The binder covers a surface on an Asp23/Gls24 family envelope stress response protein from Actinomycetota, where a helix runs alongside an exposed strand edge.

Target sequence: MSDQLVITEPEGTVCVPAATLARIVVRAAERADGARVRRPRRGVDVEVAGGSATVTLRLAARYGTVLPQLAEEVQGHVASALEQMCGVEVRSVDLAIEELV

Starting binder, a 64-residue minibinder: MTPEEVAQFLAALRELLESEEEEERLELGDGTTFTFRRNPDGTVSVKRVDSRGWRAMFLRLRVN

In silico complex, binder last:
């Protein structure tokens, strides 16, 4: 289990705590209208290895939402946020919509 | 998803619901696959794997 992302740059090494990665992911996911990351804690998991991130999300979706479209939006937002803010390769963003609210 | 892909999705779901099968699969032209599975409680779960291998699960959906 990895607790941080380690990025090697020409000027040195940058470390991002797992909790920071999780916050970035949740914010990006909830930018999709109708998506809420499940609470309590196990709604998001970010695993880092070799400069790459694997993300697992458990979501609730608002009733009436087109689920395949919502999933595509969340996956895209999360991957883009991690790539743009942390400069990391995203191996996957996997998600489960477990509830309609 | 395009309107055509939505129609394929809905047709596959309908096929599952109208049959006695416990599972139905749909593969789109870009390699994205959907697996629809009937749960013992009468709900349906759907697994989508896109062309990158990224997974989305829609668990225990109640269908009409």

The target's helix presents L67, P68, A71, E72, Q75 and A79, and its strand runs from S92 to I97. The binder's fourth strand pairs with that edge, while its first helix and third strand reach the target's helix. All structures and effects described here are computed, not measured. Each trial modifies the baseline, the best design so far, and is compared with it. Every change is in the binder; residues numbered 66 and above are the target's.

## Trial 1: positions 1 and 48

The changes are M to Q at position 1 and R to Y at position 48. M1 rests on the target's P68 and makes a backbone hydrogen bond to E72. R48, in the third strand, forms a salt bridge with E72 and hydrogen bonds to Q75 and the P68 backbone. The variant ranks far worse and has no reliable pose. Tyrosine may fit poorly against the helix, but the two changes cannot be separated.

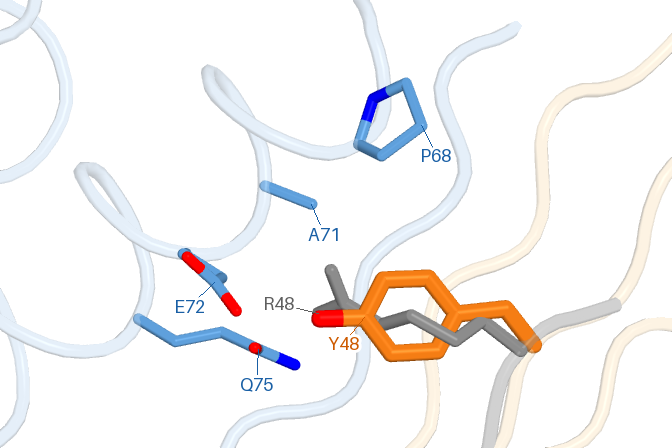
R to Y at position 48 near the target's P68, A71, E72 and Q75, with the old side chain gray, the new one orange and target residues blue. Dashes in these pictures mark polar contacts in a single prediction; the description keeps to bonds found in a majority of the models.

## Trial 2: position 57

Here M goes to R at position 57, in the pairing strand. M57 makes backbone hydrogen bonds with the target's L95 and I97 and lies against A96. Predicted affinity falls sharply, and the binder's placement becomes uncertain. Arginine could make the same backbone bonds, so its charge beside nonpolar A96 is the likelier problem.

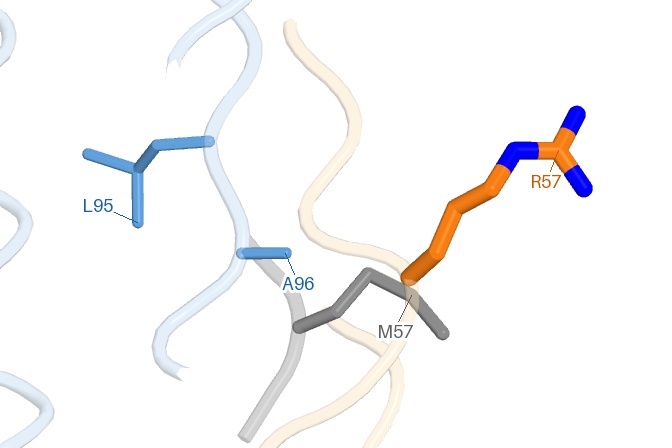
M to R at position 57, overlaid on the baseline pose, with the target's L95 and A96.

## Trial 3: position 50

D changes to L at position 50, a third-strand residue that only grazes the target's Q75. This is computed to be strongly unfavorable, leaving no dependable complex. So slight a contact does not explain it; aspartate may instead stabilize the turn into the pairing strand.

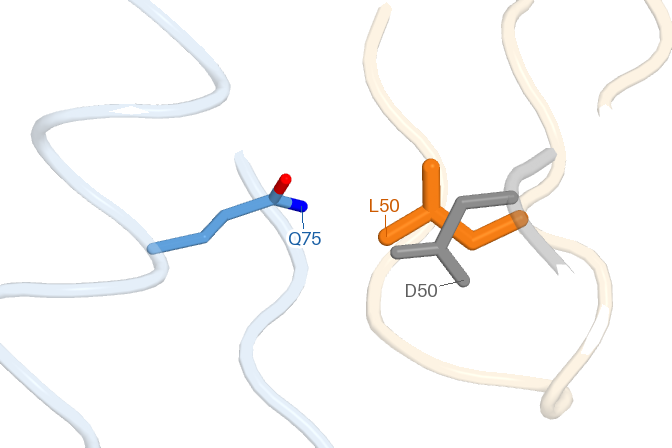
D to L at position 50, overlaid on the baseline pose, with the target's Q75.

## Trial 4: positions 53 and 55

This trial combines G to A at position 53 with R to S at position 55. G53 brushes the target's D94. R55 lies against D94, and its backbone hydrogen-bonds to Q75, D94 and L95. The pair ranks much worse, with no settled binding mode. Glycine may allow a backbone bend that alanine resists, or serine may weaken the strand.

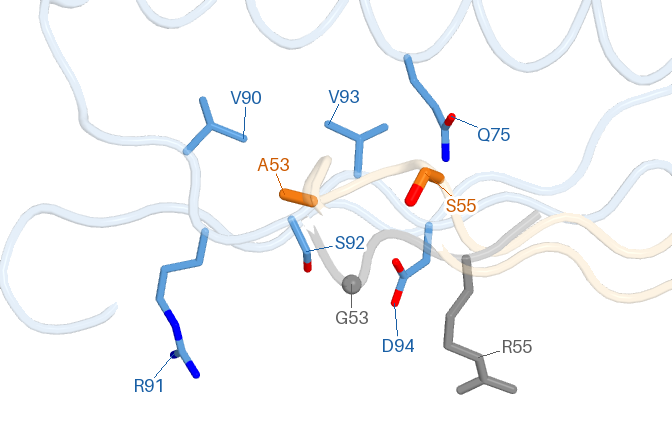
G to A at position 53 and R to S at position 55, overlaid on the baseline pose, with the target's Q75 and V90 through D94.

## Trial 5: positions 9 and 59

F becomes I at position 9, and L becomes I at position 59. F9, in the first helix, sits on the target's P68; L59 pairs with the I97 backbone and touches E98. Together they are expected to reduce affinity greatly. I59 keeps both contacts, but I9 has no lasting one, and M1 loses its bond to E72. Either branched side chain could be responsible.

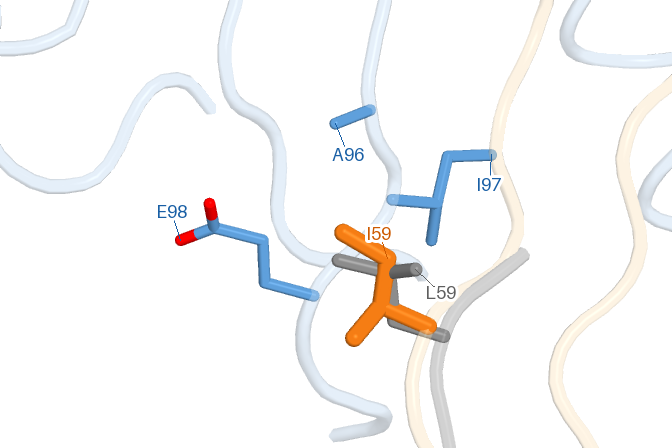
L to I at position 59, with the target's A96, I97 and E98.

## Trial 6: position 61

The change is L to F at position 61, in the loop after the pairing strand, where leucine meets the target's L67. Predicted affinity falls a long way. F61 holds no consistent contact with the target, suggesting that the rigid ring cannot settle where leucine does.

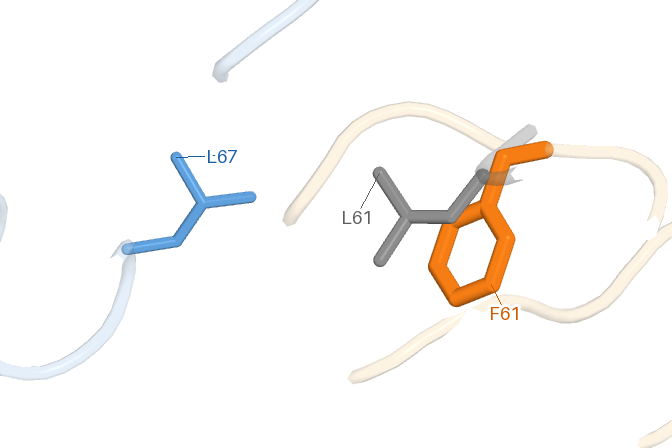
L to F at position 61, with the target's L67.

## Trial 7: position 58

F goes to Y at position 58, whose ring sits among the target's L67, P68, A71 and I97. The design ranks worse. Y58 touches the same residues and R55 gains a salt bridge with D94, but R48 loses its bond to P68 and M57 its contact with A96. The hydroxyl probably suits this nonpolar pocket poorly and nudges its neighbors.

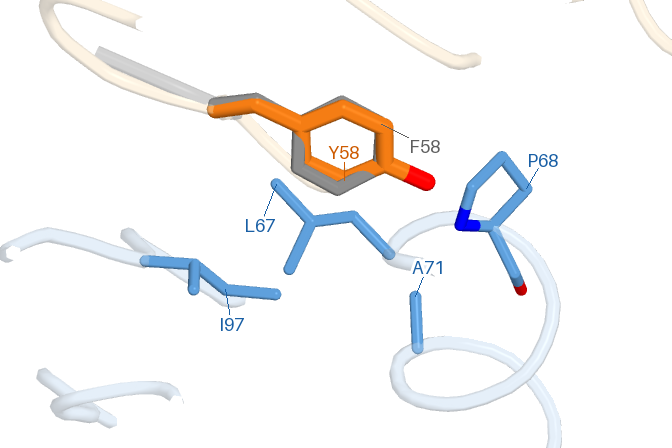
F to Y at position 58, with the target's L67, P68, A71 and I97.

## Trial 8: position 58

Next comes F to L at position 58, replacing the same ring between the target's helix and I97. The change is computed to be highly unfavorable, and no trustworthy pose emerges. Leucine is nonpolar but smaller, so the pocket seems to need the ring's size and shape as well.

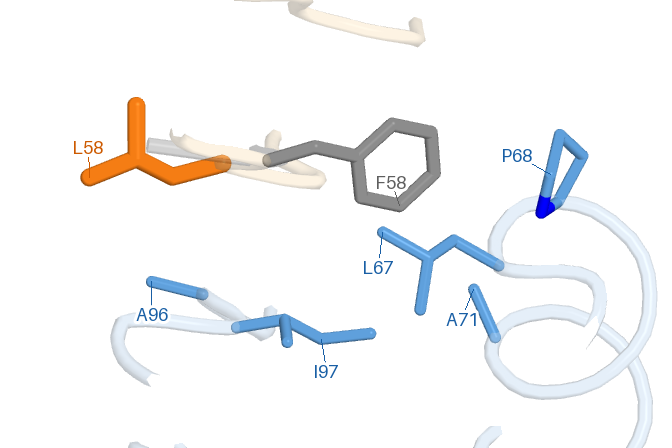
F to L at position 58, overlaid on the baseline pose, with the target's L67, P68, A71, A96 and I97.

## Trial 9: positions 50 and 54

D changes to I at position 50 and W to T at position 54. D50 skims the target's Q75, while W54 spreads across Q75, A79 and V90 through V93 and hydrogen-bonds to the R91 backbone. The variant ranks far worse and cannot be placed with confidence. Threonine could hardly cover that patch, though losing D50 might be enough alone.

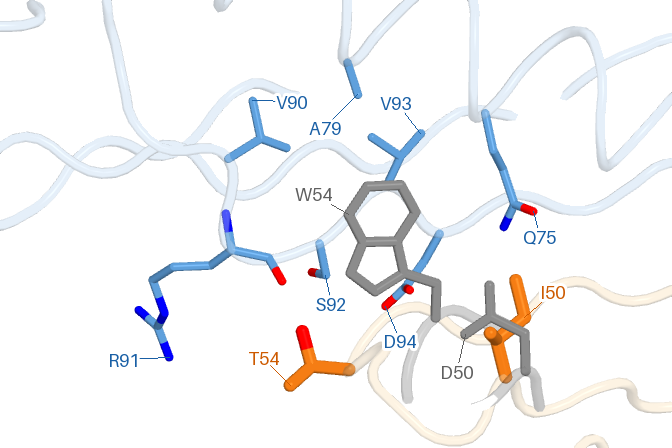
D to I at position 50 and W to T at position 54, overlaid on the baseline pose, with the target's Q75, A79 and V90 through D94.

## Trial 10: position 50

This trial makes D to V at position 50, again at the fringe of the target's Q75. Predicted affinity falls steeply, with the pose unresolved. Valine favors strands yet fares like leucine, which supports a role for aspartate's polar group in shaping the binder.

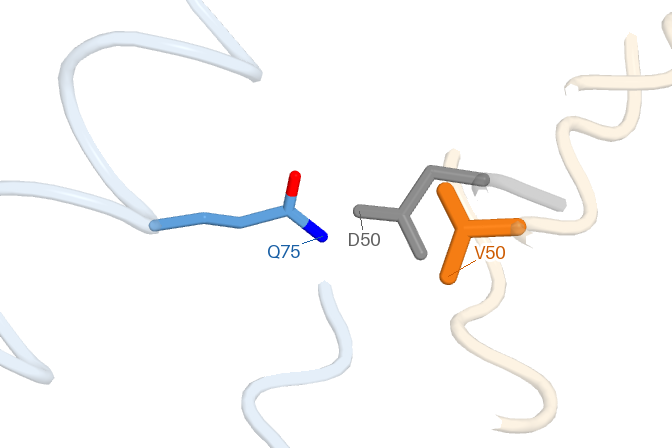
D to V at position 50, overlaid on the baseline pose, with the target's Q75.

## Trial 11: positions 9 and 55

The changes are F to V at position 9, which touches the target's P68, and R to E at position 55, which lies on D94 and bonds through its backbone. The ranking is about the same, and the baseline stays. E55 preserves all of R55's contacts despite the reversed charge, so the backbone probably matters most there. V9 and M1 lose their target contacts and R48 its bond to Q75, at no evident net cost.

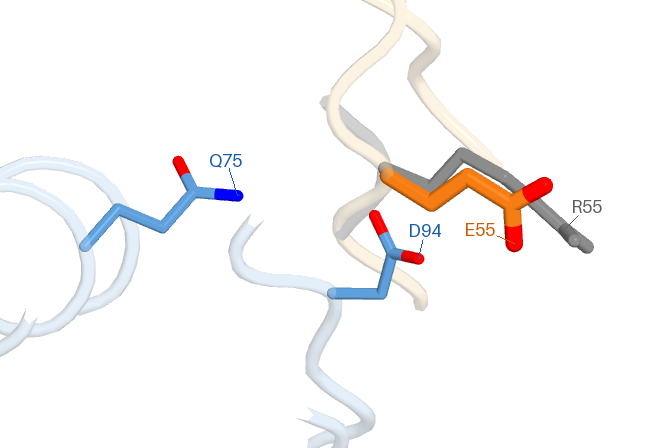
R to E at position 55, with the target's Q75 and D94.

## Trial 12: positions 16 and 59

L becomes I at position 16, a helix residue with no regular target contact, and L becomes P at position 59, which pairs with the target's I97 and touches E98. A large reduction in affinity is expected, and the complex is poorly defined. Proline lacks the amide hydrogen used in strand pairing, making it the likelier cause, although neither change is tested alone.

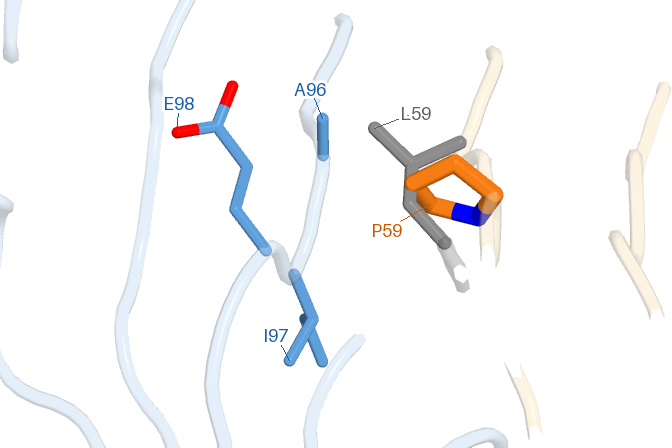
L to P at position 59, overlaid on the baseline pose, with the target's A96, I97 and E98.

## Trial 13: position 48

R goes to M at position 48, replacing the salt bridge to the target's E72 and the hydrogen bonds to P68 and Q75. Predicted affinity rises, and this becomes the baseline. M48 lies against P68 and E72, while the binder's M1 gains a backbone bond to Q69 and its V6 meets V66. A flexible nonpolar chain may cover this helix face better than a charged one, which is costly to strip of water.

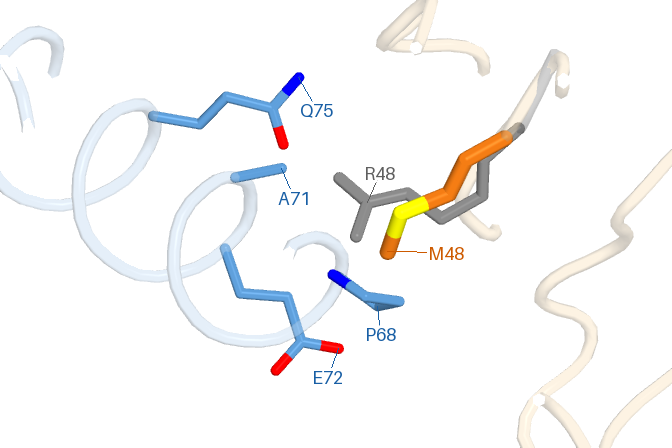
R to M at position 48, with the target's P68, A71, E72 and Q75.

## Trial 14: positions 9 and 54

F changes to W at position 9, over the target's P68, and W to Y at position 54, on the patch from Q75 and A79 to V93. The pair ranks worse than the baseline carrying M48. W9 still touches P68. Y54 keeps Q75, S92 and V93 and bonds to the V90 backbone, but loses A79 and R91; M57 also leaves A96. The smaller footprint is a plausible cause, though W9 may contribute.

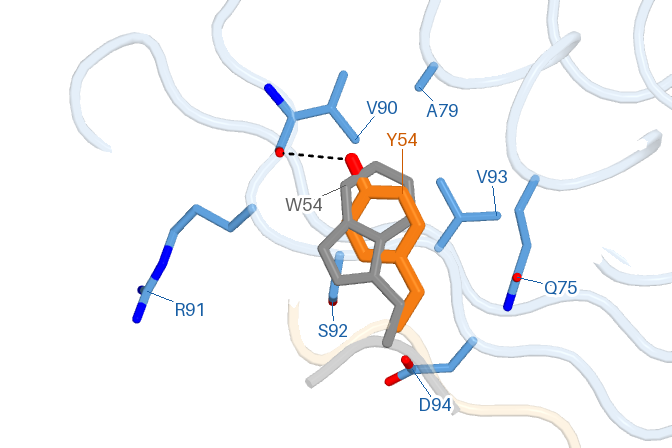
W to Y at position 54, with the target's Q75, A79 and V90 through D94.

## Trial 15: position 9

Here F goes to Q at position 9, replacing the ring on the target's P68. The change is computed to be unfavorable. Q9 only grazes P68, M1 loses its bond to E72, and V6 leaves V66 and Q69. A flexible polar chain probably seats the helix less well, although valine's tolerance in trial 11, alongside E55, shows that a ring is not always required.

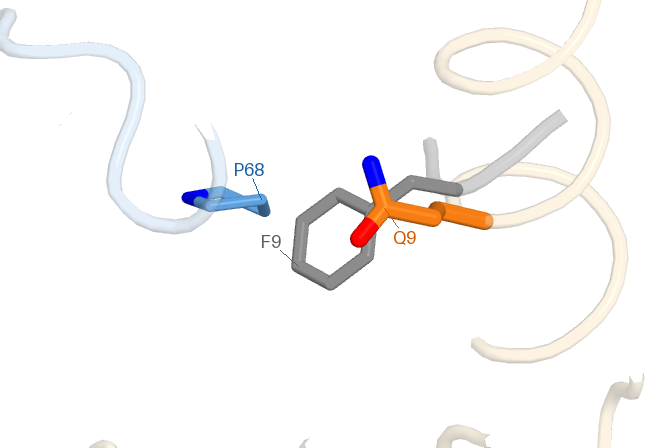
F to Q at position 9, with the target's P68.

## Trial 16: positions 9 and 17

F becomes Y at position 9, against the target's P68, and L becomes A at position 17, a helix residue with no persistent target contact. The pair is expected to enhance affinity, and both changes are kept. Y9 still rests on P68, and A17 stays clear of the target. The contacts do not explain the gain, and neither change can claim it alone.

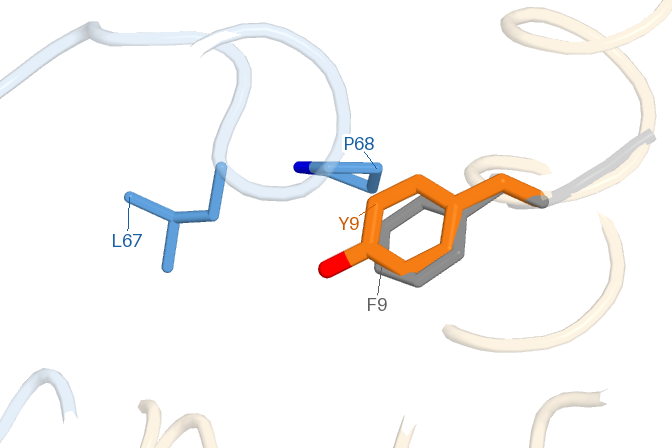
F to Y at position 9, with the target's L67 and P68.

## The resulting design

The best design comes from trial 16 and carries Y9, A17 and M48. It ranks far better than the start, with a confidently predicted interface.

Final sequence: MTPEEVAQYLAALRELAESEEEEERLELGDGTTFTFRRNPDGTVSVKMVDSRGWRAMFLRLRVN

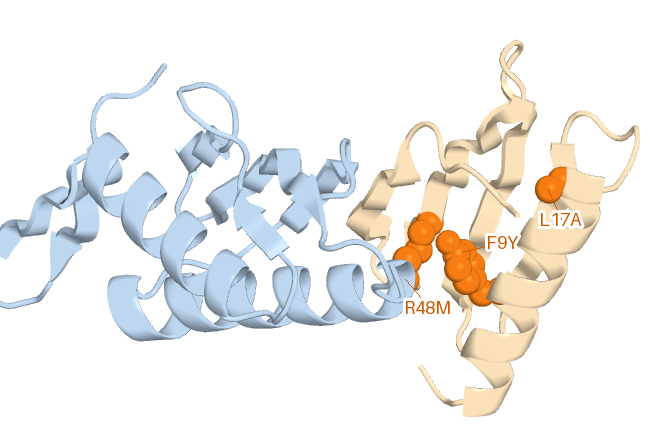
The final complex, with the target pale blue, the binder pale orange and side chains that differ from the start as orange spheres.

## What this target wants

The predictions favor a binder strand that pairs with the target's L95 and I97 through the backbone of positions 55, 57 and 59. Around it they favor tryptophan at 54 over the A79 and V93 patch, phenylalanine at 58 in the nonpolar pocket, methionine at 57 beside A96, and leucine at 61 against L67. Position 55 appears to accept either charge.

On the target's helix, they favor nonpolar cover around P68, with methionine at 48 preferred to the salt-bridging arginine. Phenylalanine or tyrosine suits position 9, and the binder's M1, V6 and F34 complete that side of the interface.

They argue against replacing D50 with a hydrophobic residue, despite its slight contact, and against arginine at 57, leucine or tyrosine at 58, phenylalanine at 61 and glutamine at 9. Proline in the pairing strand and smaller residues at 54 also look unfavorable, though that evidence comes only from paired changes.